# Shaping a nanobody against a putative quinol monooxygenase

The target is a putative quinol monooxygenase from Microbacteriaceae. The site of interest spans a helical stretch, the loop that follows it and the neighboring strands.

Target sequence: MTYLLINKLTTQPGKRDEVTQILLTSGAAFDDQEACLMSLVSHDTNEDDVVWVQDVWTDRAAHERAMADPRMQEYVRAAIPLLAGMPEQHEIVVAGGKIPFDLG

Starting nanobody: DVQLQESGGGSVQAGGSLTLSCTASGLSNLNTDFGWYRQAPGKERELIATINSDGKTHYKDSVQGRFIITRDNTGDNTKSTVTLQMNRLKPEDTAVYYCNTINPRYMQITWGQGTRVTVSS

Predicted structure:
């Protein structure tokens, strides 16, 4: 089943860009991960300290293997001190949809 | 469900020592890290020490050499106790101290309620 993970991260004041950079750098480090179908890091339009992360995986086991990678865990450890609170995580199964378009 | 119980906070004169304790229960696996943070009045919460599931430690420069984080792994995988030995305390160490657990594999974070440390000059 296609697996979608949605994370809402609230950062410490003034730390959104630093958290964003960590998240984008970790994504680039795993760019050849074919089981990750999509990964988006987005800034909330209304809250200056909120980052949204949306990942689509071919299956849950592929995501679990990526999160078990020591390199990924070091990125997570770097981000945690910059957060103001617990990340809000939602796990959902993709029922279908329109294929993502290029980001201009 | 992870539960955290902090203890050991209190008041001490500058140059003194305190030991903070954090007992975690309900741990689901072995990949849980512990951290100690502090928040002084009007300041951002800051990470001061971590101990990973493999025992590797990291310290903020301002506490390096004065604070020692240790972890007791002699229980089963569902419980752990972590201590923060704080030596040569300074007035600037006055803060509410929080422990947390992190499972970086699952992006799971649990925070304790905090314990107050006051260091008098």
């Amino acid at each position: 089943m296609t697996y979608l993970l949605i994370n809402k991260l609230t950062t410490q004041p003034g730390k959104r860009d630093e958290v964003t950079q960590i998240l984008l750098t970790s994504g680039a480090a795993f760019d050849d991960q074919e089981a990750c179908l999509m990964s988006l890091v987005s800034h909330d339009t209304n809250e200056d300290d909120v980052v949204w992360v949306q990942d689509v995986w071919t299956d849950r086991a592929a995501h679990e293997r990526a999160m078990a990678d020591p390199r990924m865990q070091e990125y997570v450890r770097a981000a945690i001190p910059l957060l103001a609170g617990m990340p809000e995580q939602h796990e959902i199964v993709v029922a279908g949809g329109k294929i993502p378009f290029d980001l201009g | 469900d992870v539960q955290l119980q902090e203890s050991g906070g209190g008041s001490v004169q500058a140059g003194g020592s305190l030991t903070l304790s954090c007992t975690a229960s309900g741990l689901s696996n072995l990949n849980t890290d512990f951290g100690w943070y502090r928040q002084a009045p009007g300041k951002e919460r800051e990470l001061i020490a971590t101990i990973n599931s493999d025992g590797k430690t990291h310290y903020k420069d301002s506490v390096q050499g004065r604070f020692i984080i240790t972890r007791d792994n002699t229980g089963d995988n569902t419980k752990s106790t972590v201590t923060l030995q704080m030596n040569r305390l300074k007035p600037e160490d006055t803060a509410v101290y929080y422990c947390n657990t992190i499972n970086p594999r699952y992006m799971q974070i649990t925070w304790g309620q905090g314990t107050r440390v006051t260091v008098s000059s």

Nothing here is measured: the structures and the effect of each sequence change are inferred from computer predictions. Residues are numbered sequentially along each chain, not by an antibody scheme. Mutations are always in the binder, and each design is compared with its parent, the best design so far.

## CDR2, CDR3 and the helical face

The K56T variant's predicted binding parallels the parent's. Neither this CDR2 variant nor the starting nanobody docks convincingly, so there are no contacts to compare, and Lys56 stays.

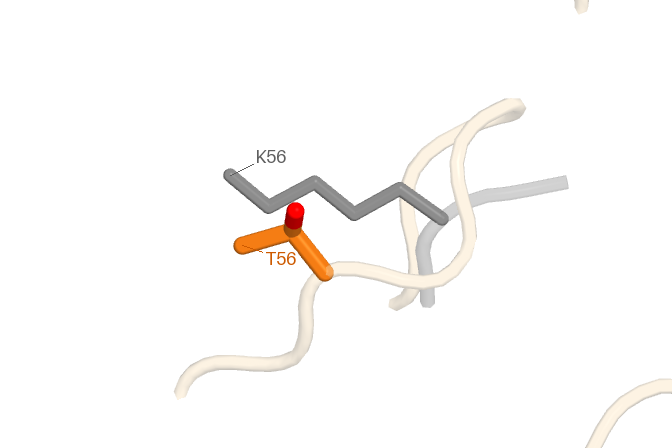
K56T, with no target residue near enough to draw; close-ups show old side chains in gray, new ones in orange and target residues in blue. The close-ups each come from a single predicted structure, whose polar contacts are dashed; only those that persist from model to model count as bonds in the text.

In the H58R+I102L variant, the predicted bond with the target is stronger, and a defined pose appears. Arg58 in CDR2 forms a salt bridge with target Glu74, despite lying near the like-charged Arg77. Leu102 in CDR3 rests against target Arg77 and Ile80. Either mutation could be responsible, and both are carried forward.

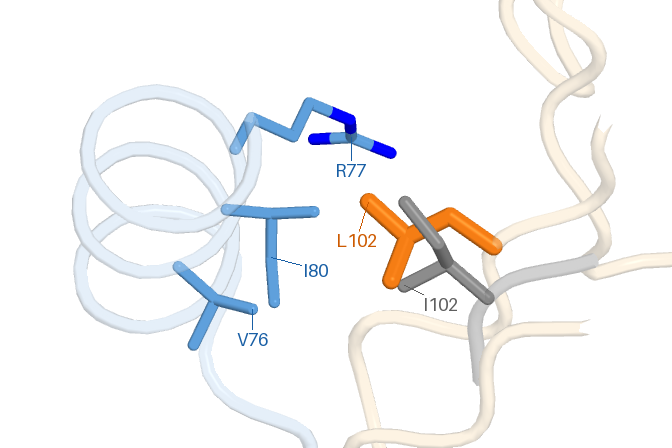
I102L beside target Val76, Arg77 and Ile80.

L102V+P104L+I109V is predicted to disfavor complex formation strongly. In the parent, Leu102 meets target Arg77 and Ile80, Pro104 meets Gln73 and Val76, and Ile109 meets Ile80 and Met86. All three CDR3 positions remain nonpolar, yet the pose is lost, which suggests that shape matters as well.

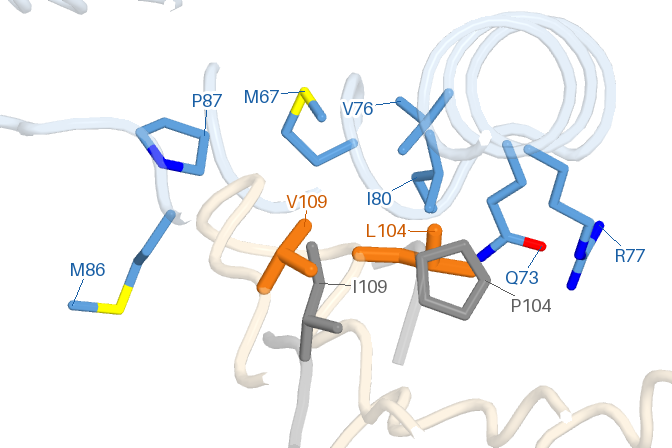
P104L and I109V near target Gln73, Val76, Ile80 and Met86.

Relative to the parent, P104A+R105I is predicted to bind worse, and it has no reliable pose. It removes both the proline ring lying on target Gln73 and Val76 and the arginine lying on Met67 and Ala68. Losing proline may loosen CDR3, but the two effects cannot be separated.

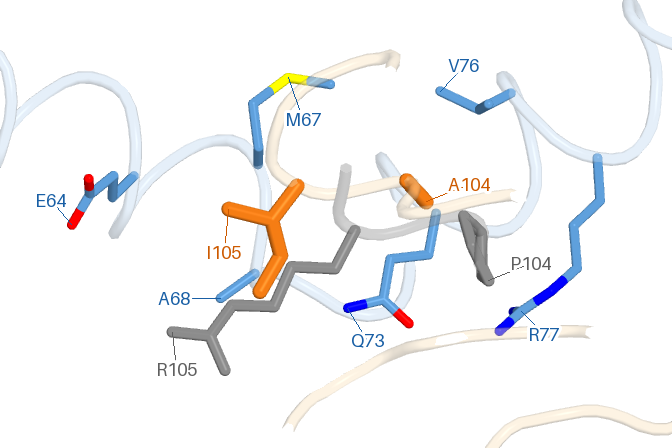
R105I and P104A near target Met67, Ala68, Gln73 and Val76.

The N52L variant is predicted to outperform the parent, and it takes over that role. Both side chains at this CDR2 position touch target Arg77, but leucine plausibly suits the arginine's hydrocarbon stem better. Elsewhere, binder Glu44 gains a salt bridge with target Lys15, Pro104 reaches Arg77, and Met107 reaches Pro87.

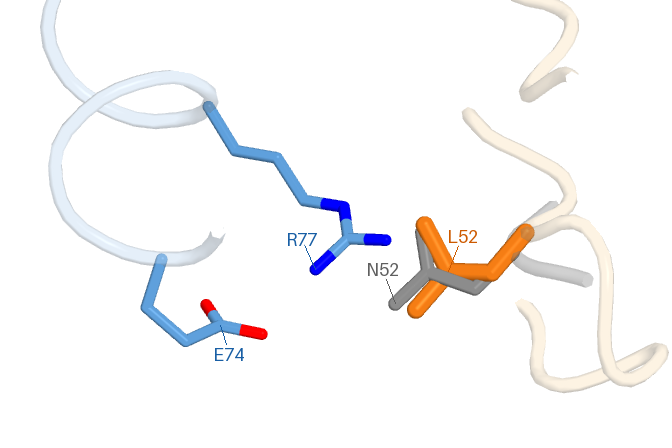
N52L beside target Glu74 and Arg77.

## The nonpolar patch around target Ile80

In the Y106R+M107F+I109P variant, the modelled bond is far weaker. The parent's Tyr106 only grazes target Gln89, while Met107 covers Met67, Val76 and Pro87, and Ile109 covers Ile80 and Met86. The variant has no dependable pose, so contacts cannot explain why this combination fares poorly.

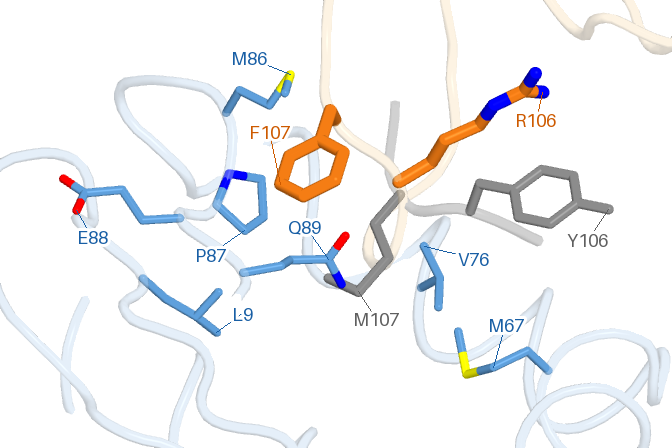
M107F and Y106R overlaid on the parent's pose, near target Val76, Pro87 and Gln89.

L102V+M107F is expected to leave complex formation about unchanged. The shorter Val102 keeps target Ile80 but gives up Arg77. Phe107 keeps Val76 and Pro87, exchanging Met67 for Ile80 and Leu83. Gains and losses may cancel, and the parent stays.

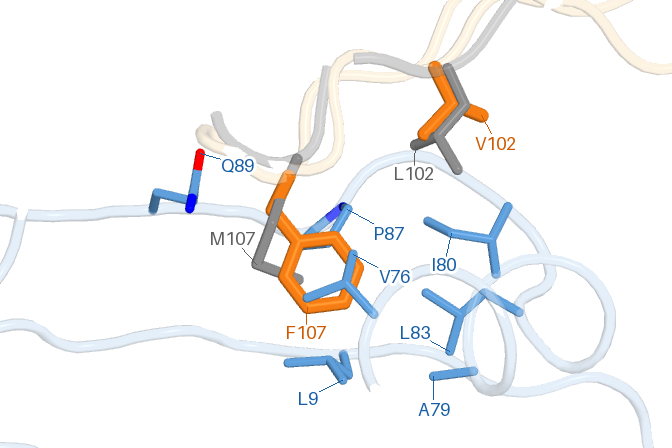
M107F and L102V near target Val76, Ile80, Leu83 and Pro87.

## Side chains facing the helix and loop

Relative to the parent, L52Y+R58N is predicted to bind far worse, with no settled pose. Asparagine cannot replace Arg58's salt bridge to target Glu74, and tyrosine may be too bulky where Leu52 meets Arg77. Either could account for the loss.

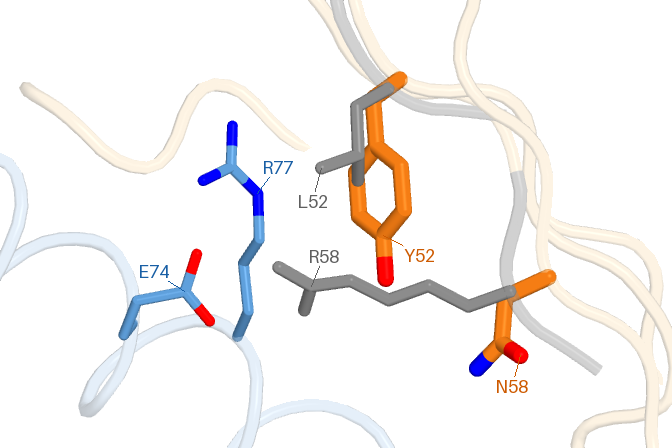
L52Y and R58N beside target Glu74 and Arg77.

The I109D variant's predicted binding falls far below the parent's, and the pose disappears. Ile109 lies on target Ile80 and Met86. Aspartate there would probably have to shed water without finding a charged partner, so this single mutation argues for a nonpolar residue.

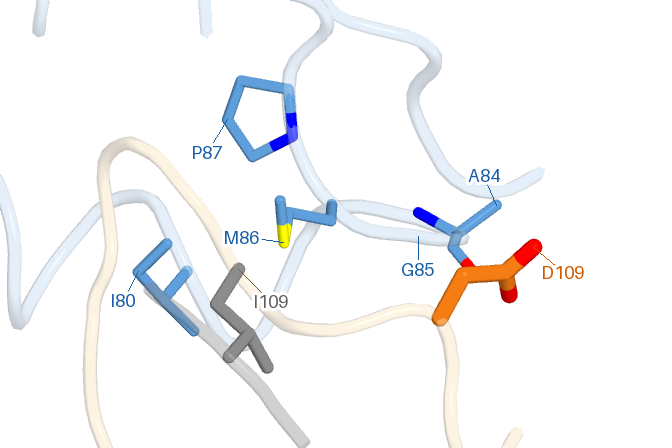
I109D overlaid on the parent's pose, near target Ile80, Met86 and Pro87.

In the L102Y+Y106S variant, the computed bond is much weaker, and the pose becomes uncertain. Tyr106 has only a marginal contact with target Gln89 to lose. Suspicion therefore leans toward the large ring replacing Leu102 against Arg77 and Ile80, although neither mutation is tested alone.

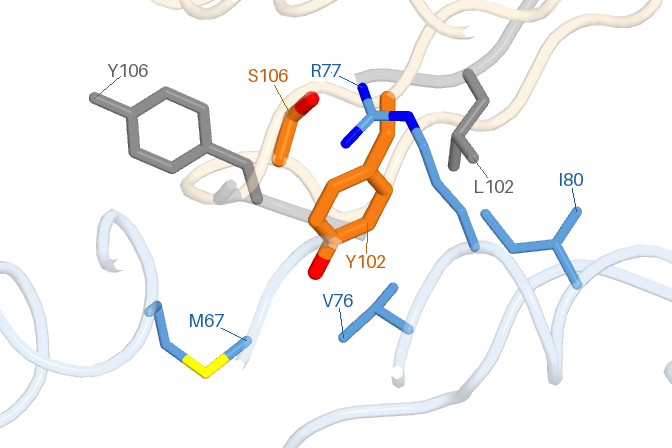
L102Y and Y106S near target Met67, Val76, Arg77 and Ile80.

D33Y+L102F+Y106R is predicted to work strongly against complex formation, and no clear pose remains. Asp33 in CDR1 forms a salt bridge with target Arg77, which tyrosine cannot do. Position 102 again receives a ring that may crowd Arg77 and Ile80, while position 106 gives up little contact. The blame cannot be apportioned.

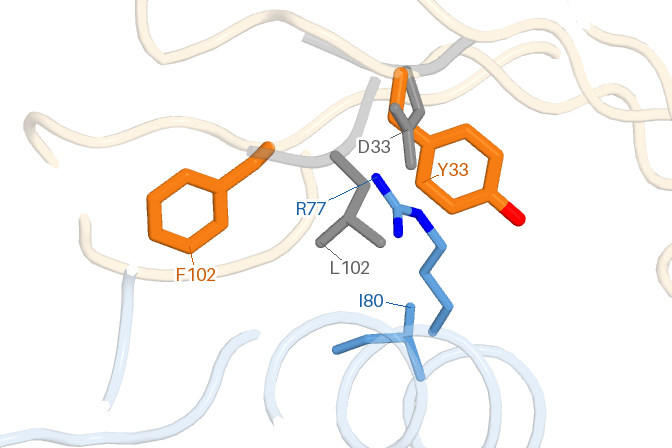
L102F and D33Y overlaid on the parent's pose, beside target Arg77 and Ile80.

Relative to the parent, P104D is expected to bind far worse. Pro104 nestles against target Gln73, Val76 and Arg77. Aspartate might seem a natural partner for that arginine, but the pose is lost, suggesting that proline's compact ring and restrained backbone matter more.

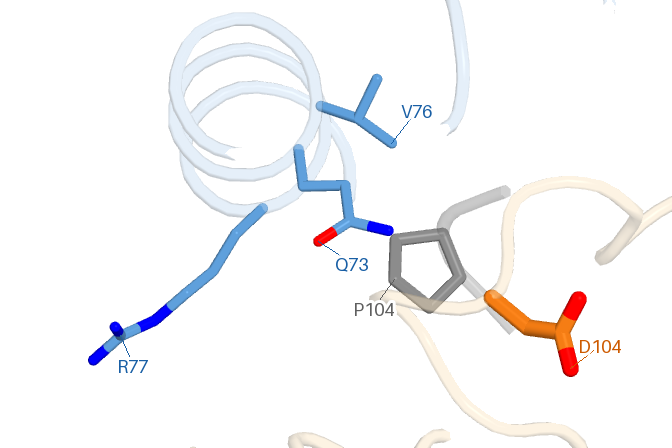
P104D beside target Gln73, Val76 and Arg77.

The P104H variant is predicted to underperform the parent by a wide margin, and it also lacks a trustworthy pose. Histidine offers Gln73, Val76 and Arg77 a ring, but a larger, polar one that does not restrain the backbone. The preference seems to be for proline itself.

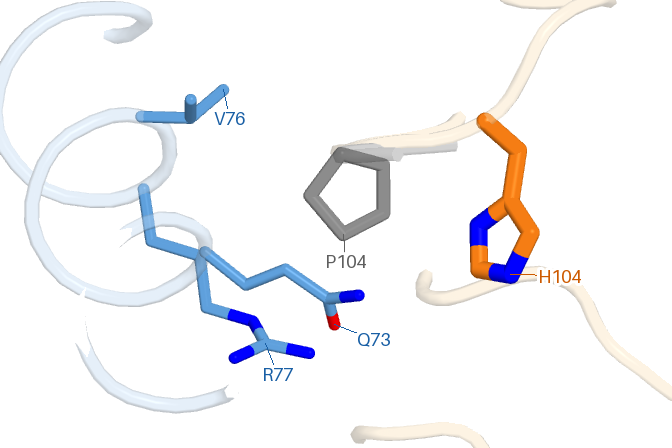
P104H overlaid on the parent's pose, beside target Gln73, Val76 and Arg77.

## From the helix to the strand at target Gln89

In the L102V+M107F+I109P variant, the predicted bond is stronger, making this the new parent. Val102 keeps only target Ile80, and Pro109 trades Met86 for Pro87 while holding Ile80. Phe107 leaves Met67 and spreads over Leu9, Val76, Ala79, Ile80, Leu83 and Pro87. Binder Tyr106 gains a backbone hydrogen bond to Gln89 and Trp111 reaches Ile80, though Pro104 slips off Arg77.

Since L102V+M107F only matched the same parent, I109P makes the difference in this setting, perhaps by shaping CDR3 so that the phenylalanine seats better.

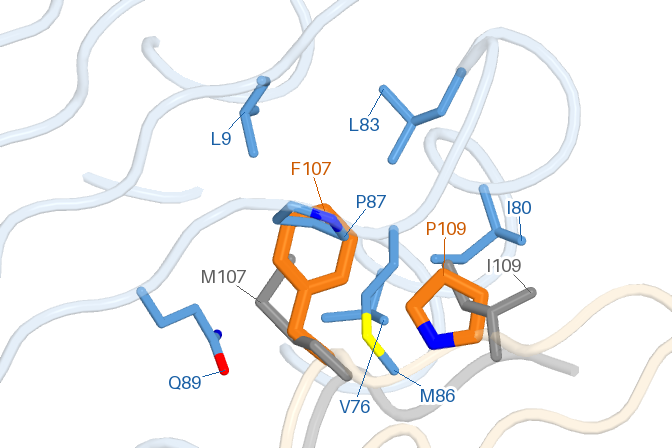
M107F and I109P near target Leu9, Val76, Ile80, Leu83 and Pro87.

D33N+L52P+R105S is expected to disfavor complex formation heavily, leaving no credible pose. Target Arg77 loses both the charge of Asp33 and the leucine at position 52, and serine shortens the side chain that rests on Ala68. Proline could also distort CDR2, so several causes are possible.

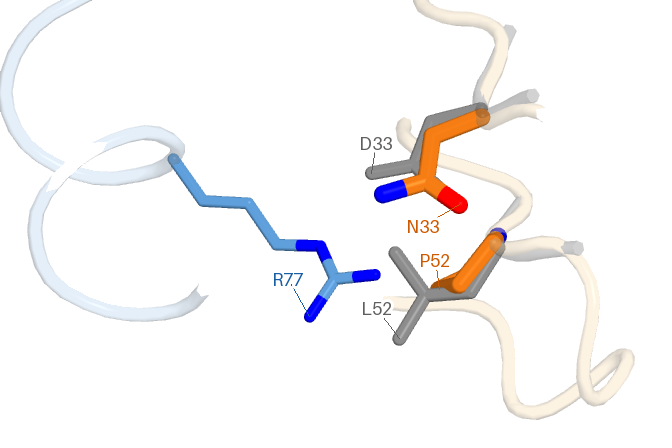
D33N and L52P overlaid on the parent's pose, beside target Arg77.

Relative to the parent, F34M+Y106R is predicted to bind better, and both mutations are kept. Position 34 in CDR1 makes no lasting target contact with either side chain. Arg106 retains the backbone hydrogen bond to target Gln89 but lies near the like-charged Arg60, so these contacts do not explain the gain.

Changes nearby may help: Phe107 adds a backbone hydrogen bond to Gln89 and Gln108 meets Met86, although Pro104 leaves Val76. Y106R, M107F and I109P fared badly together earlier but now coexist with Val102 and Met34, which shows how much context can matter.

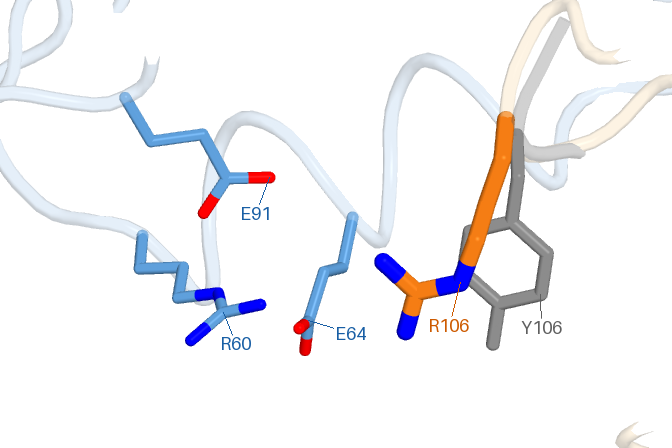
Y106R near target Arg60, Glu64 and Glu91.

The P104V+R105G+F107Y variant's predicted binding falls far short of the parent's, although it still docks. Val104 keeps target Gln73 and Arg77 and adds Val76. Gly105 loses Ala68 and just brushes Met67, while Tyr107 loses Pro87 and the backbone hydrogen bond to Gln89. A floppier loop or a hydroxyl in the nonpolar patch could each be costly.

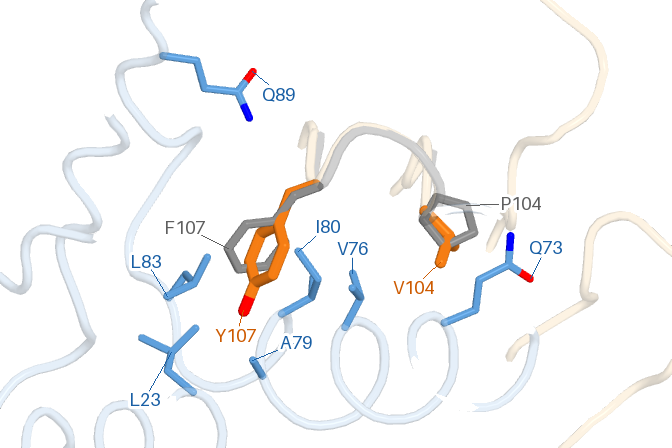
F107Y and P104V near target Gln73, Val76, Ala79, Ile80 and Leu83.

## What the target wants

The best design overall is the F34M+Y106R variant, which differs from the start by F34M+N52L+H58R+I102V+Y106R+M107F+I109P. It is predicted to bind far better than the starting nanobody, with moderate confidence in the modelled interface.

Final sequence: DVQLQESGGGSVQAGGSLTLSCTASGLSNLNTDMGWYRQAPGKERELIATILSDGKTRYKDSVQGRFIITRDNTGDNTKSTVTLQMNRLKPEDTAVYYCNTVNPRRFQPTWGQGTRVTVSS

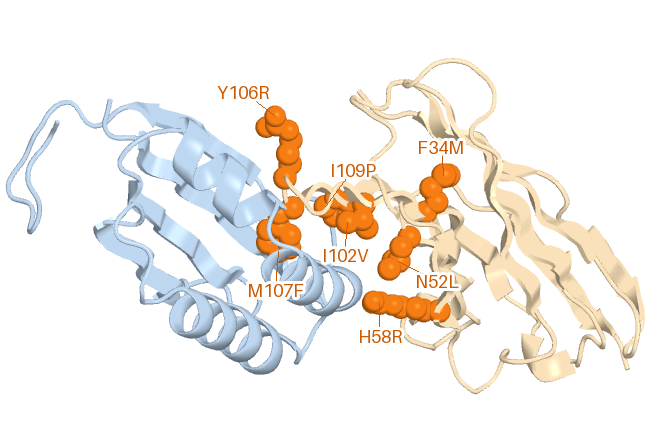
The final complex, with the target in pale blue, the binder in pale orange and side chains that differ from the start as orange spheres.

The predictions favor a nonpolar cover over target Ile80 and its neighbors: valine or leucine at binder position 102, phenylalanine at 107 together with proline at 109, and framework Trp111. Along the helix, they favor binder Asp33 and Leu52 against target Arg77, Arg58 paired with Glu74, Pro104 on Gln73 and Arg77, and Arg105 on Ala68.

At the other edge, binder residues 106 to 108 hydrogen-bond to target Gln89, with 106 and 107 doing so through backbone bonds. The framework also contributes, with Tyr37 on target Pro81 and Arg45 bonded to the backbone of Leu83.

The clearest things to avoid are aspartate at 109 and replacing Pro104. Aromatic rings at 102, tyrosine at 107, changes to Leu52 or Arg105, and removal of the Asp33 or Arg58 salt bridge also look unfavorable in the predictions, though each was tried only alongside other mutations.